Student: The target is a MerR family transcriptional regulator from Actinomycetes.

Target sequence: MTIGQVAAQFGLPAHVLRHWESVGLLSPARAVADRRRYRHEDLVRVATIVALKRAGMSLPDIGAFLDTLHTPARKEVLRRNREEVTAKLAALQAALELIEAGLKCRHEDIATCPTYQARIEELVAST

Starting minibinder: GPVSFSDLLSLTKEVVNAIGEGEDKKASALLGIAVAWLETYMTKSEKEAGLNYAKREFDKVEKKYKLSDEGKALQKDMLASFRWYIEN

Modelled complex:
Amino acid sequence: MTIGQVAAQFGLPAHVLRHWESVGLLSPARAVADRRRYRHEDLVRVATIVALKRAGMSLPDIGAFLDTLHTPARKEVLRRNREEVTAKLAALQAALELIEAGLKCRHEDIATCPTYQARIEELVAST
Amino acid sequence: GPVSFSDLLSLTKEVVNAIGEGEDKKASALLGIAVAWLETYMTKSEKEAGLNYAKREFDKVEKKYKLSDEGKALQKDMLASFRWYIEN
Repeated sequence: MTIGQVAAQFGLPAHVLRHWESVGLLSPARAVADRRRYRHEDLVRVATIVALKRAGMSLPDIGAFLDTLHTPARKEVLRRNREEVTAKLAALQAALELIEAGLKCRHEDIATCPTYQARIEELVAST
Repeated sequence: GPVSFSDLLSLTKEVVNAIGEGEDKKASALLGIAVAWLETYMTKSEKEAGLNYAKREFDKVEKKYKLSDEGKALQKDMLASFRWYIEN
């Protein structure tokens, strides 16, 4: 597949794919006229980068995961990333609970809302 | 940091101007640098402001030039790149 076809399939801008190549996350073969040719393994790699980026991982951390994928070291990388993703999930869940409390609040000023203040106190205590 | 928001705006204007002037290879190369800066150095708020700046600069350029098909593709890719890194 061409870079344009891959971009369309994944809903990615072509220059985002070029950036991932420039930082070593992708290495598609070069065909006639120096055009990039994405193979199945390249598409799996693109899908993996997209999924991990959307999970909140940085490109350096994604690179570290991909570099250790076929080694025993991958389990430690995965365990560390699981901890990081779990922490982000908990933070997002707490933020969602604050939003939901604010939406349900009938007080004129959310600062006086007992449900909202209870969520804030929980956040402060957990720090 | 090593790259400021002011640097991004200057580069963004350069990319937009190159697109408007039909300098497609230059525009593509500079856009690659802008995408790297968005990913590496910019906050979400700065990416959003950069997107709005790019849109305003395109409005100016489109009053002066009719974009080629390649120029329109680069414009679309540039704006989509900003949006993607705002969301991800």

All structures here, and all verdicts on whether binding grows, weakens or holds, are computed rather than measured.

The first round changes the binder's leucine 74 to aspartate, aspartate 77 to glycine and serine 81 to asparagine. What happens?

Tutor: Predicted binding is greatly reduced, and no reliable pose emerges. In the parent, the best design so far, Asp77 on helix 4 lies against target Pro13, Ala14 and His15, hydrogen bonding to the backbone of the latter two and to the His15 side chain. Glycine cannot do this, though the other replacements may share the blame.

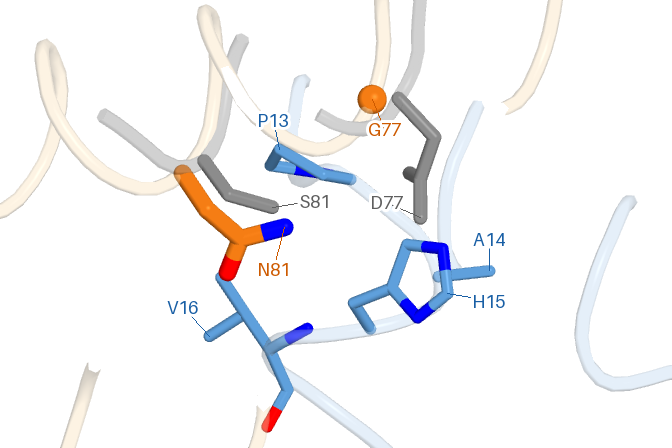
Aspartate 77 to glycine and serine 81 to asparagine, with old side chains gray, new ones orange, and target Pro13, Ala14, His15 and Val16 blue. In every panel, a dashed line is a polar contact in that particular model; only those that persist from model to model count as bonds in the text.

Student: What about leucine 74 to tyrosine?

Tutor: It ranks lower than the parent. Either side chain only grazes target His15, and the binder's Asp77 loses its packing against target Pro13. The bulkier ring may disturb its neighbour while adding nothing itself.

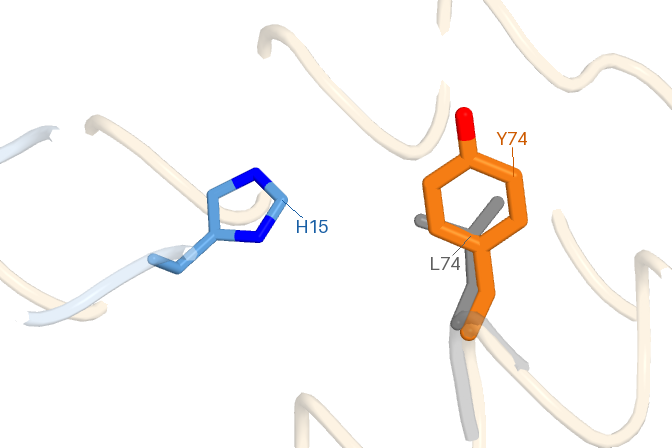
Leucine 74 to tyrosine, beside target His15.

Student: And serine 28 to aspartate?

Tutor: Predicted binding is improved, so this becomes the parent. Ser28, on binder helix 2, hydrogen bonds to target His15 and Arg18. Aspartate keeps both the backbone and side-chain bonds to His15 and forms a salt bridge with Arg18. Pairing a negative charge with that arginine probably explains the gain.

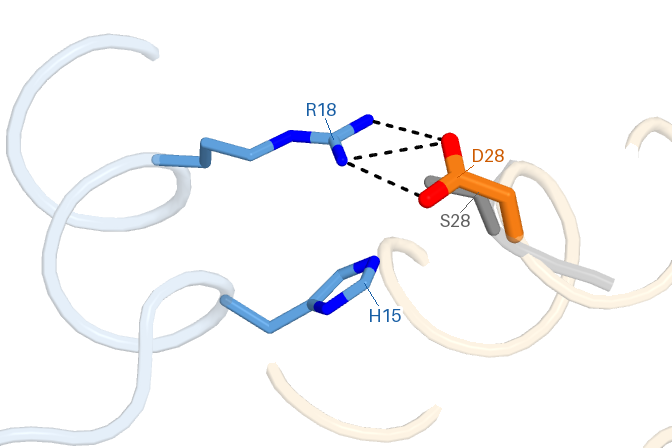
Serine 28 to aspartate, with target His15 and Arg18.

Student: How does serine 81 to lysine fare?

Tutor: Predicted affinity falls sharply, and the binder cannot be placed with confidence. Its small Ser81 sits against target Pro13, where a long, charged side chain probably has too little room.

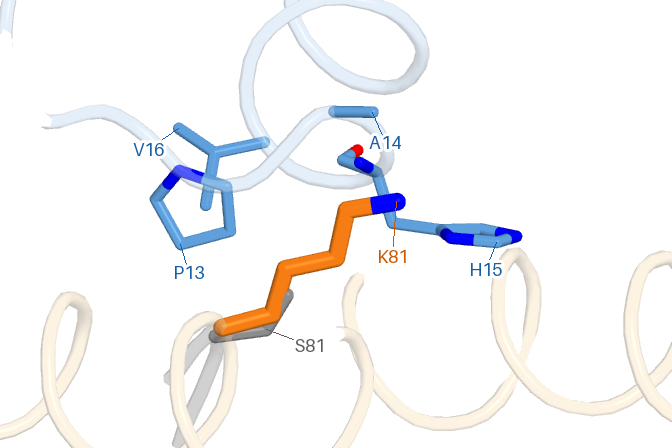
Serine 81 to lysine, overlaid on the parent's pose, with target Pro13, Ala14, His15 and Val16.

Student: What does aspartate 77 to asparagine do?

Tutor: It is expected to reduce affinity greatly. Asparagine still touches and hydrogen bonds to target His15, but loses the packing against Pro13 and Ala14 and both bonds to the target backbone. Ala14 and His15 begin a helix, where exposed backbone NH groups typically welcome a carboxylate. A neutral amide seems a poor substitute despite its similar size.

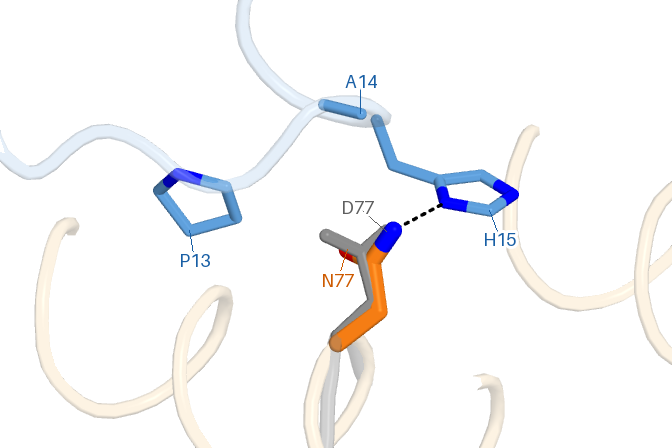
Aspartate 77 to asparagine, facing target Pro13, Ala14 and His15.

Student: The next round combines glutamate 39 to alanine, leucine 74 to valine and serine 81 to phenylalanine. How does it compare?

Tutor: It ranks far lower, without a dependable pose. Alanine cannot supply Glu39's hydrogen bond to target His19 and offers less surface to Leu59, while phenylalanine may crowd target Pro13. The replacements' separate effects are unknown.

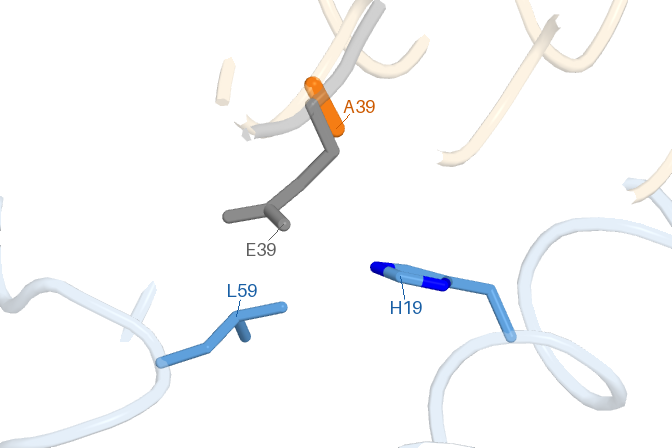
Glutamate 39 to alanine, overlaid on the parent's pose, with target His19 and Leu59.

Student: What about aspartate 28 to glutamate?

Tutor: Predicted binding is much reduced. The salt bridge with target Arg18 survives, as does the bond from the binder's backbone to target His15, but the side-chain bond to His15 disappears. Charge alone is apparently insufficient: the extra methylene may keep the carboxylate from serving both partners.

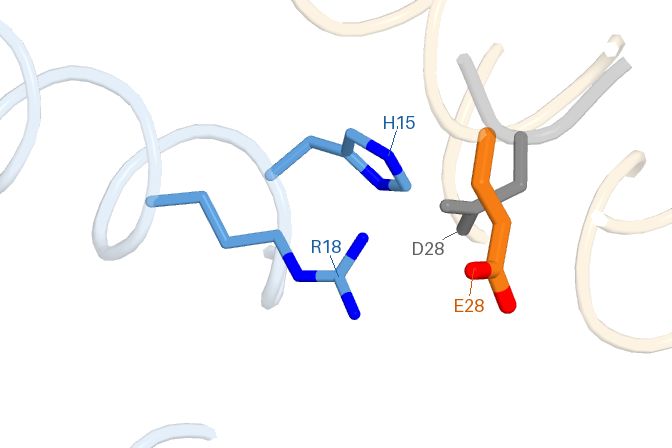
Aspartate 28 to glutamate, with target His15 and Arg18.

Student: And glutamate 39 to asparagine, aspartate 77 to histidine and asparagine 88 to glutamate together?

Tutor: Predicted affinity falls steeply, leaving the pose uncertain. In the parent, Glu39 bonds to target His19, and the backbone of the terminal Asn88 bonds to target Lys53. Given the result with asparagine at 77, losing Asp77 is a plausible cause, but this round does not isolate it.

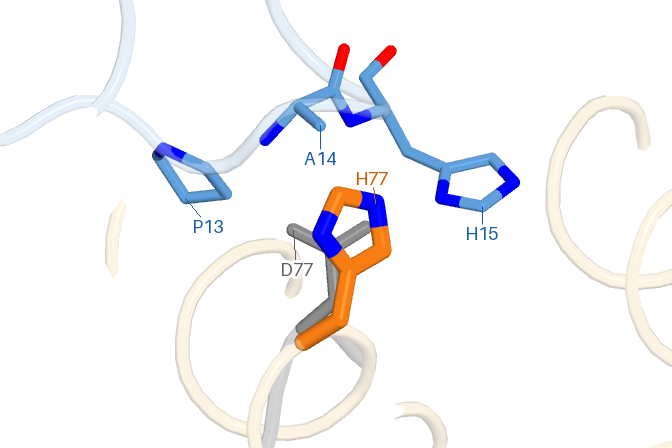
Aspartate 77 to histidine, overlaid on the parent's pose, with target Pro13, Ala14 and His15.

Student: How about aspartate 77 to tyrosine alone?

Tutor: That ranks far lower, and no convincing complex forms in the prediction. A large aromatic ring presumably cannot reproduce the short carboxylate's bonds to the backbone of target Ala14 and His15.

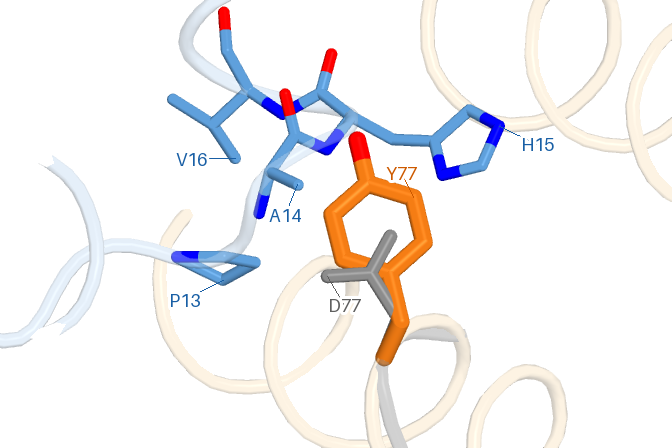
Aspartate 77 to tyrosine, overlaid on the parent's pose, with target Pro13, Ala14, His15 and Val16.

Student: What follows from glutamate 39 to aspartate?

Tutor: Predicted binding is essentially unchanged, and the parent keeps glutamate. The shorter acid still hydrogen bonds to target His19 and rests against His19 and Leu59. Length seems to matter less here than at binder position 28.

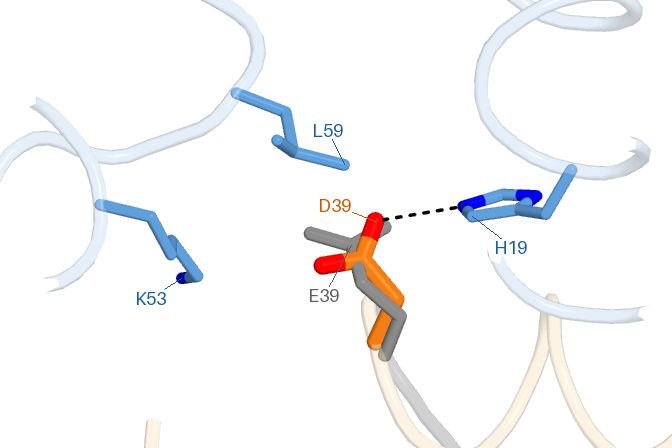
Glutamate 39 to aspartate, with target His19, Lys53 and Leu59.

Student: And tyrosine 85 to phenylalanine?

Tutor: The two rank about level, so tyrosine stays. Removing the hydroxyl costs a hydrogen bond to target Trp20, but the ring still meets Val16 and now also His19. Either that bond contributes little or the new packing offsets its loss.

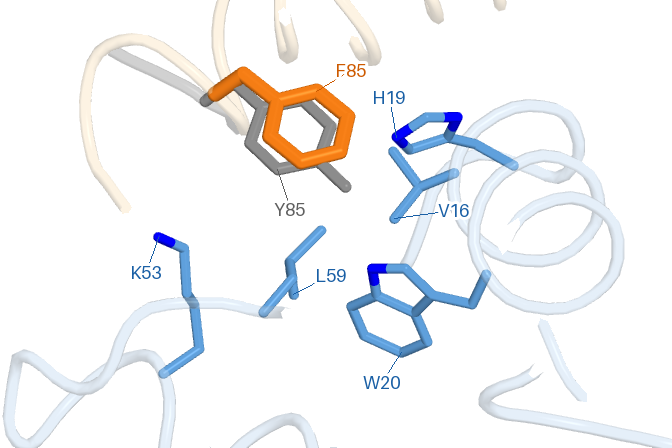
Tyrosine 85 to phenylalanine, among target Val16, His19, Trp20, Lys53 and Leu59.

Student: What does alanine 36 to leucine do?

Tutor: It is expected to reduce affinity substantially. Alanine only brushes target His19. Leucine presses against it, but the binder's neighbouring Val35 loses contact with target His15. Bulk here may shift helix 2, so a new contact need not be a net gain.

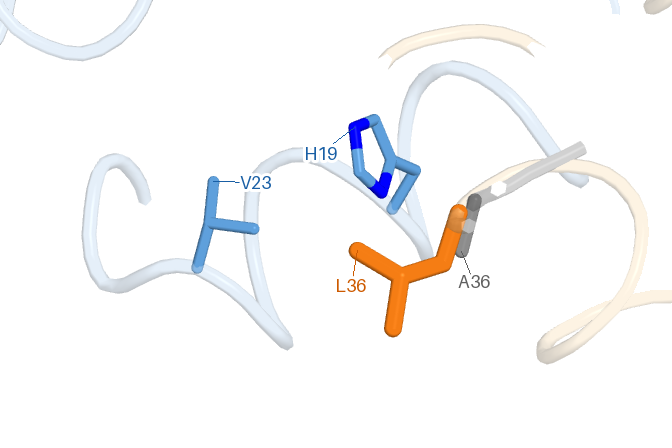
Alanine 36 to leucine, near target His19 and Val23.

Student: The next round changes aspartate 7 to glutamate, glycine 32 to leucine and alanine 36 to glycine. What is the result?

Tutor: Predicted affinity rises, and all three pass into the new parent. Gly32 hardly reaches target His15, whereas Leu32 lies against His15, Arg18 and His19. Binder position 36 still just skims target His19, and position 7, on helix 1, makes no lasting contact either way. Elsewhere, binder Tyr85 gains packing and a hydrogen bond with target His19, while Glu39 loses its bond to that histidine. Leucine filling a gap is an attractive explanation, but no replacement can be credited separately.

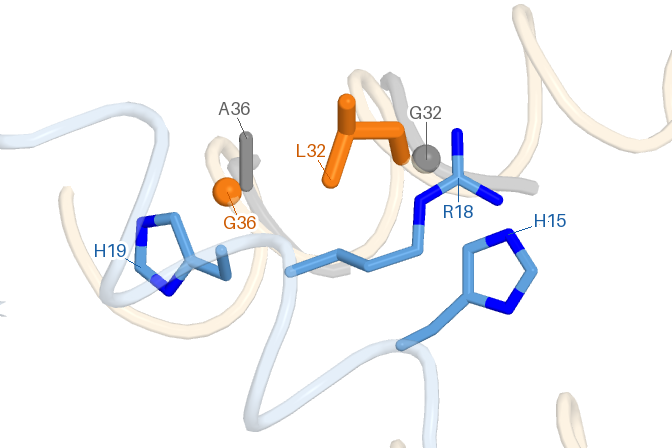
Glycine 32 to leucine and alanine 36 to glycine, with target His15, Arg18 and His19.

Student: What about leucine 31 to isoleucine, leucine 74 to glutamate and alanine 80 to lysine?

Tutor: Predicted binding is severely reduced, with no trustworthy pose. The parent's Leu31 touches target His15, Leu74 grazes it, and Ala80 sits against target Pro13. Altered branching or new charges could spoil that fit, but the contacts cannot tell us which.

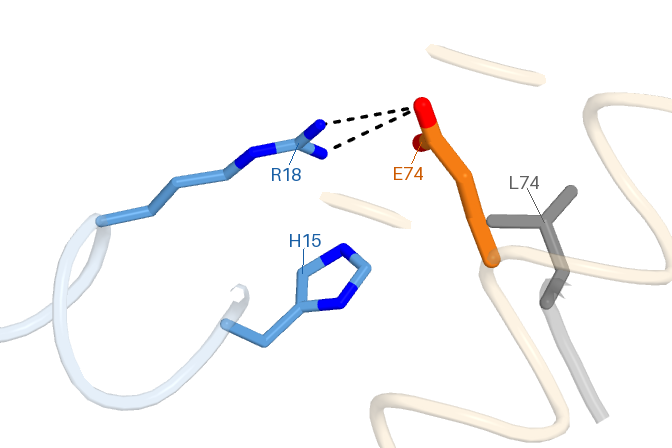
Leucine 74 to glutamate, with target His15 and Arg18.

Student: And leucine 31 to tyrosine, leucine 32 to valine and alanine 80 to glutamate?

Tutor: This also ranks far lower, and its placement is unresolved. Tyrosine and glutamate may crowd target His15 and Pro13, while valine may be too short to span His15, Arg18 and His19 as leucine does. Any of these could contribute.

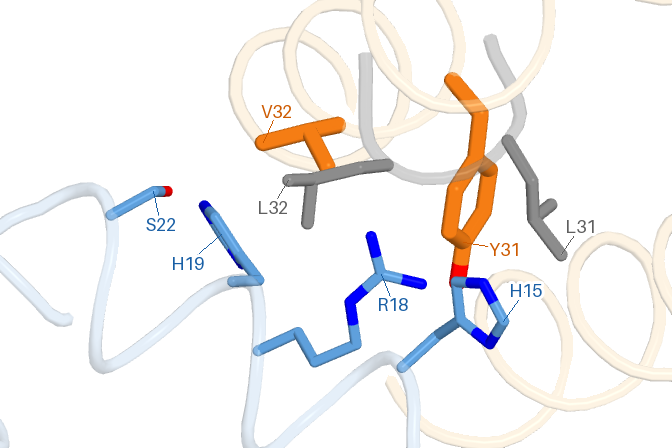
Leucine 32 to valine and leucine 31 to tyrosine, with target His15, Arg18, His19 and Ser22.

Student: How do alanine 18 to leucine, aspartate 28 to serine and leucine 32 to lysine fare?

Tutor: Predicted affinity falls a long way. Ser28 keeps its bonds to target His15 but gives up the salt bridge with Arg18. Lys32 lies against target Arg18 and Ser22, abandoning His15 and His19. Removing an acid and adding a positive charge beside that arginine is probably unfavorable. The binder's own position 18 has no steady target contact before or after, though an indirect effect remains possible.

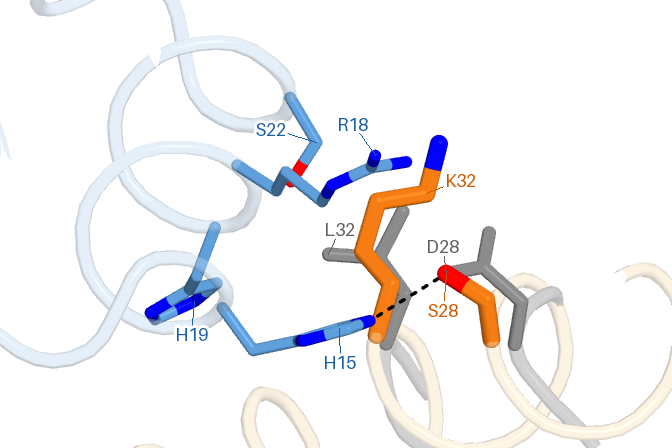
Leucine 32 to lysine and aspartate 28 to serine, with target His15, Arg18, His19 and Ser22.

Student: Which design comes out best overall?

Tutor: The one carrying serine 28 to aspartate, aspartate 7 to glutamate, glycine 32 to leucine and alanine 36 to glycine. It ranks far higher than the starting design, and its interface is predicted with confidence.

Final sequence: GPVSFSELLSLTKEVVNAIGEGEDKKADALLLIAVGWLETYMTKSEKEAGLNYAKREFDKVEKKYKLSDEGKALQKDMLASFRWYIEN

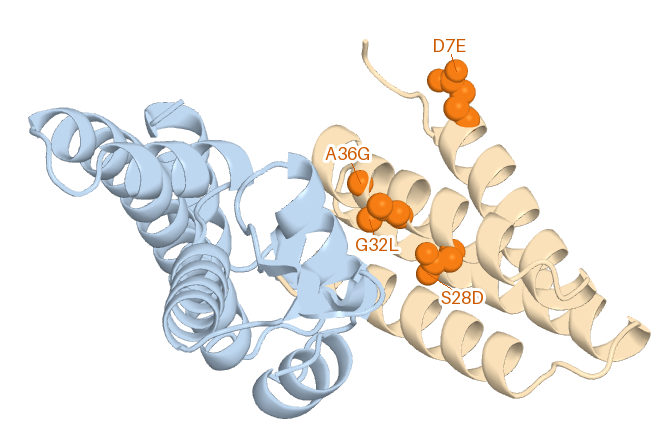
The whole final complex, with the target pale blue, the binder pale orange and side chains that differ from the start as orange spheres.

Student: So what does this target want from a binder?

Tutor: The predictions favor two short acids around target His15: Asp77, bonding to the backbone where the target's helix begins, and Asp28, which also pairs with target Arg18. Even asparagine at 77 or glutamate at 28 is expected to cost much affinity.

On binder helix 2, the favored design covers target His15, Arg18 and His19 with the nonpolar Leu31, Leu32 and Val35, and keeps position 36 small. On helix 4, small Ala80 and Ser81 accommodate target Pro13. Binder Trp84 spans target Leu12, Pro13, Val16, Trp20 and Lys53, and binder Asn88 bonds to target Lys53 and Arg54, though neither is tested alone. Either acid serves at 39, and tyrosine or phenylalanine at 85, at least before Leu32 and its companions arrive.

The predictions argue against bulk at binder positions 36, 74 and 81 and, less certainly because the replacements come in groups, against charge at 32 or 80.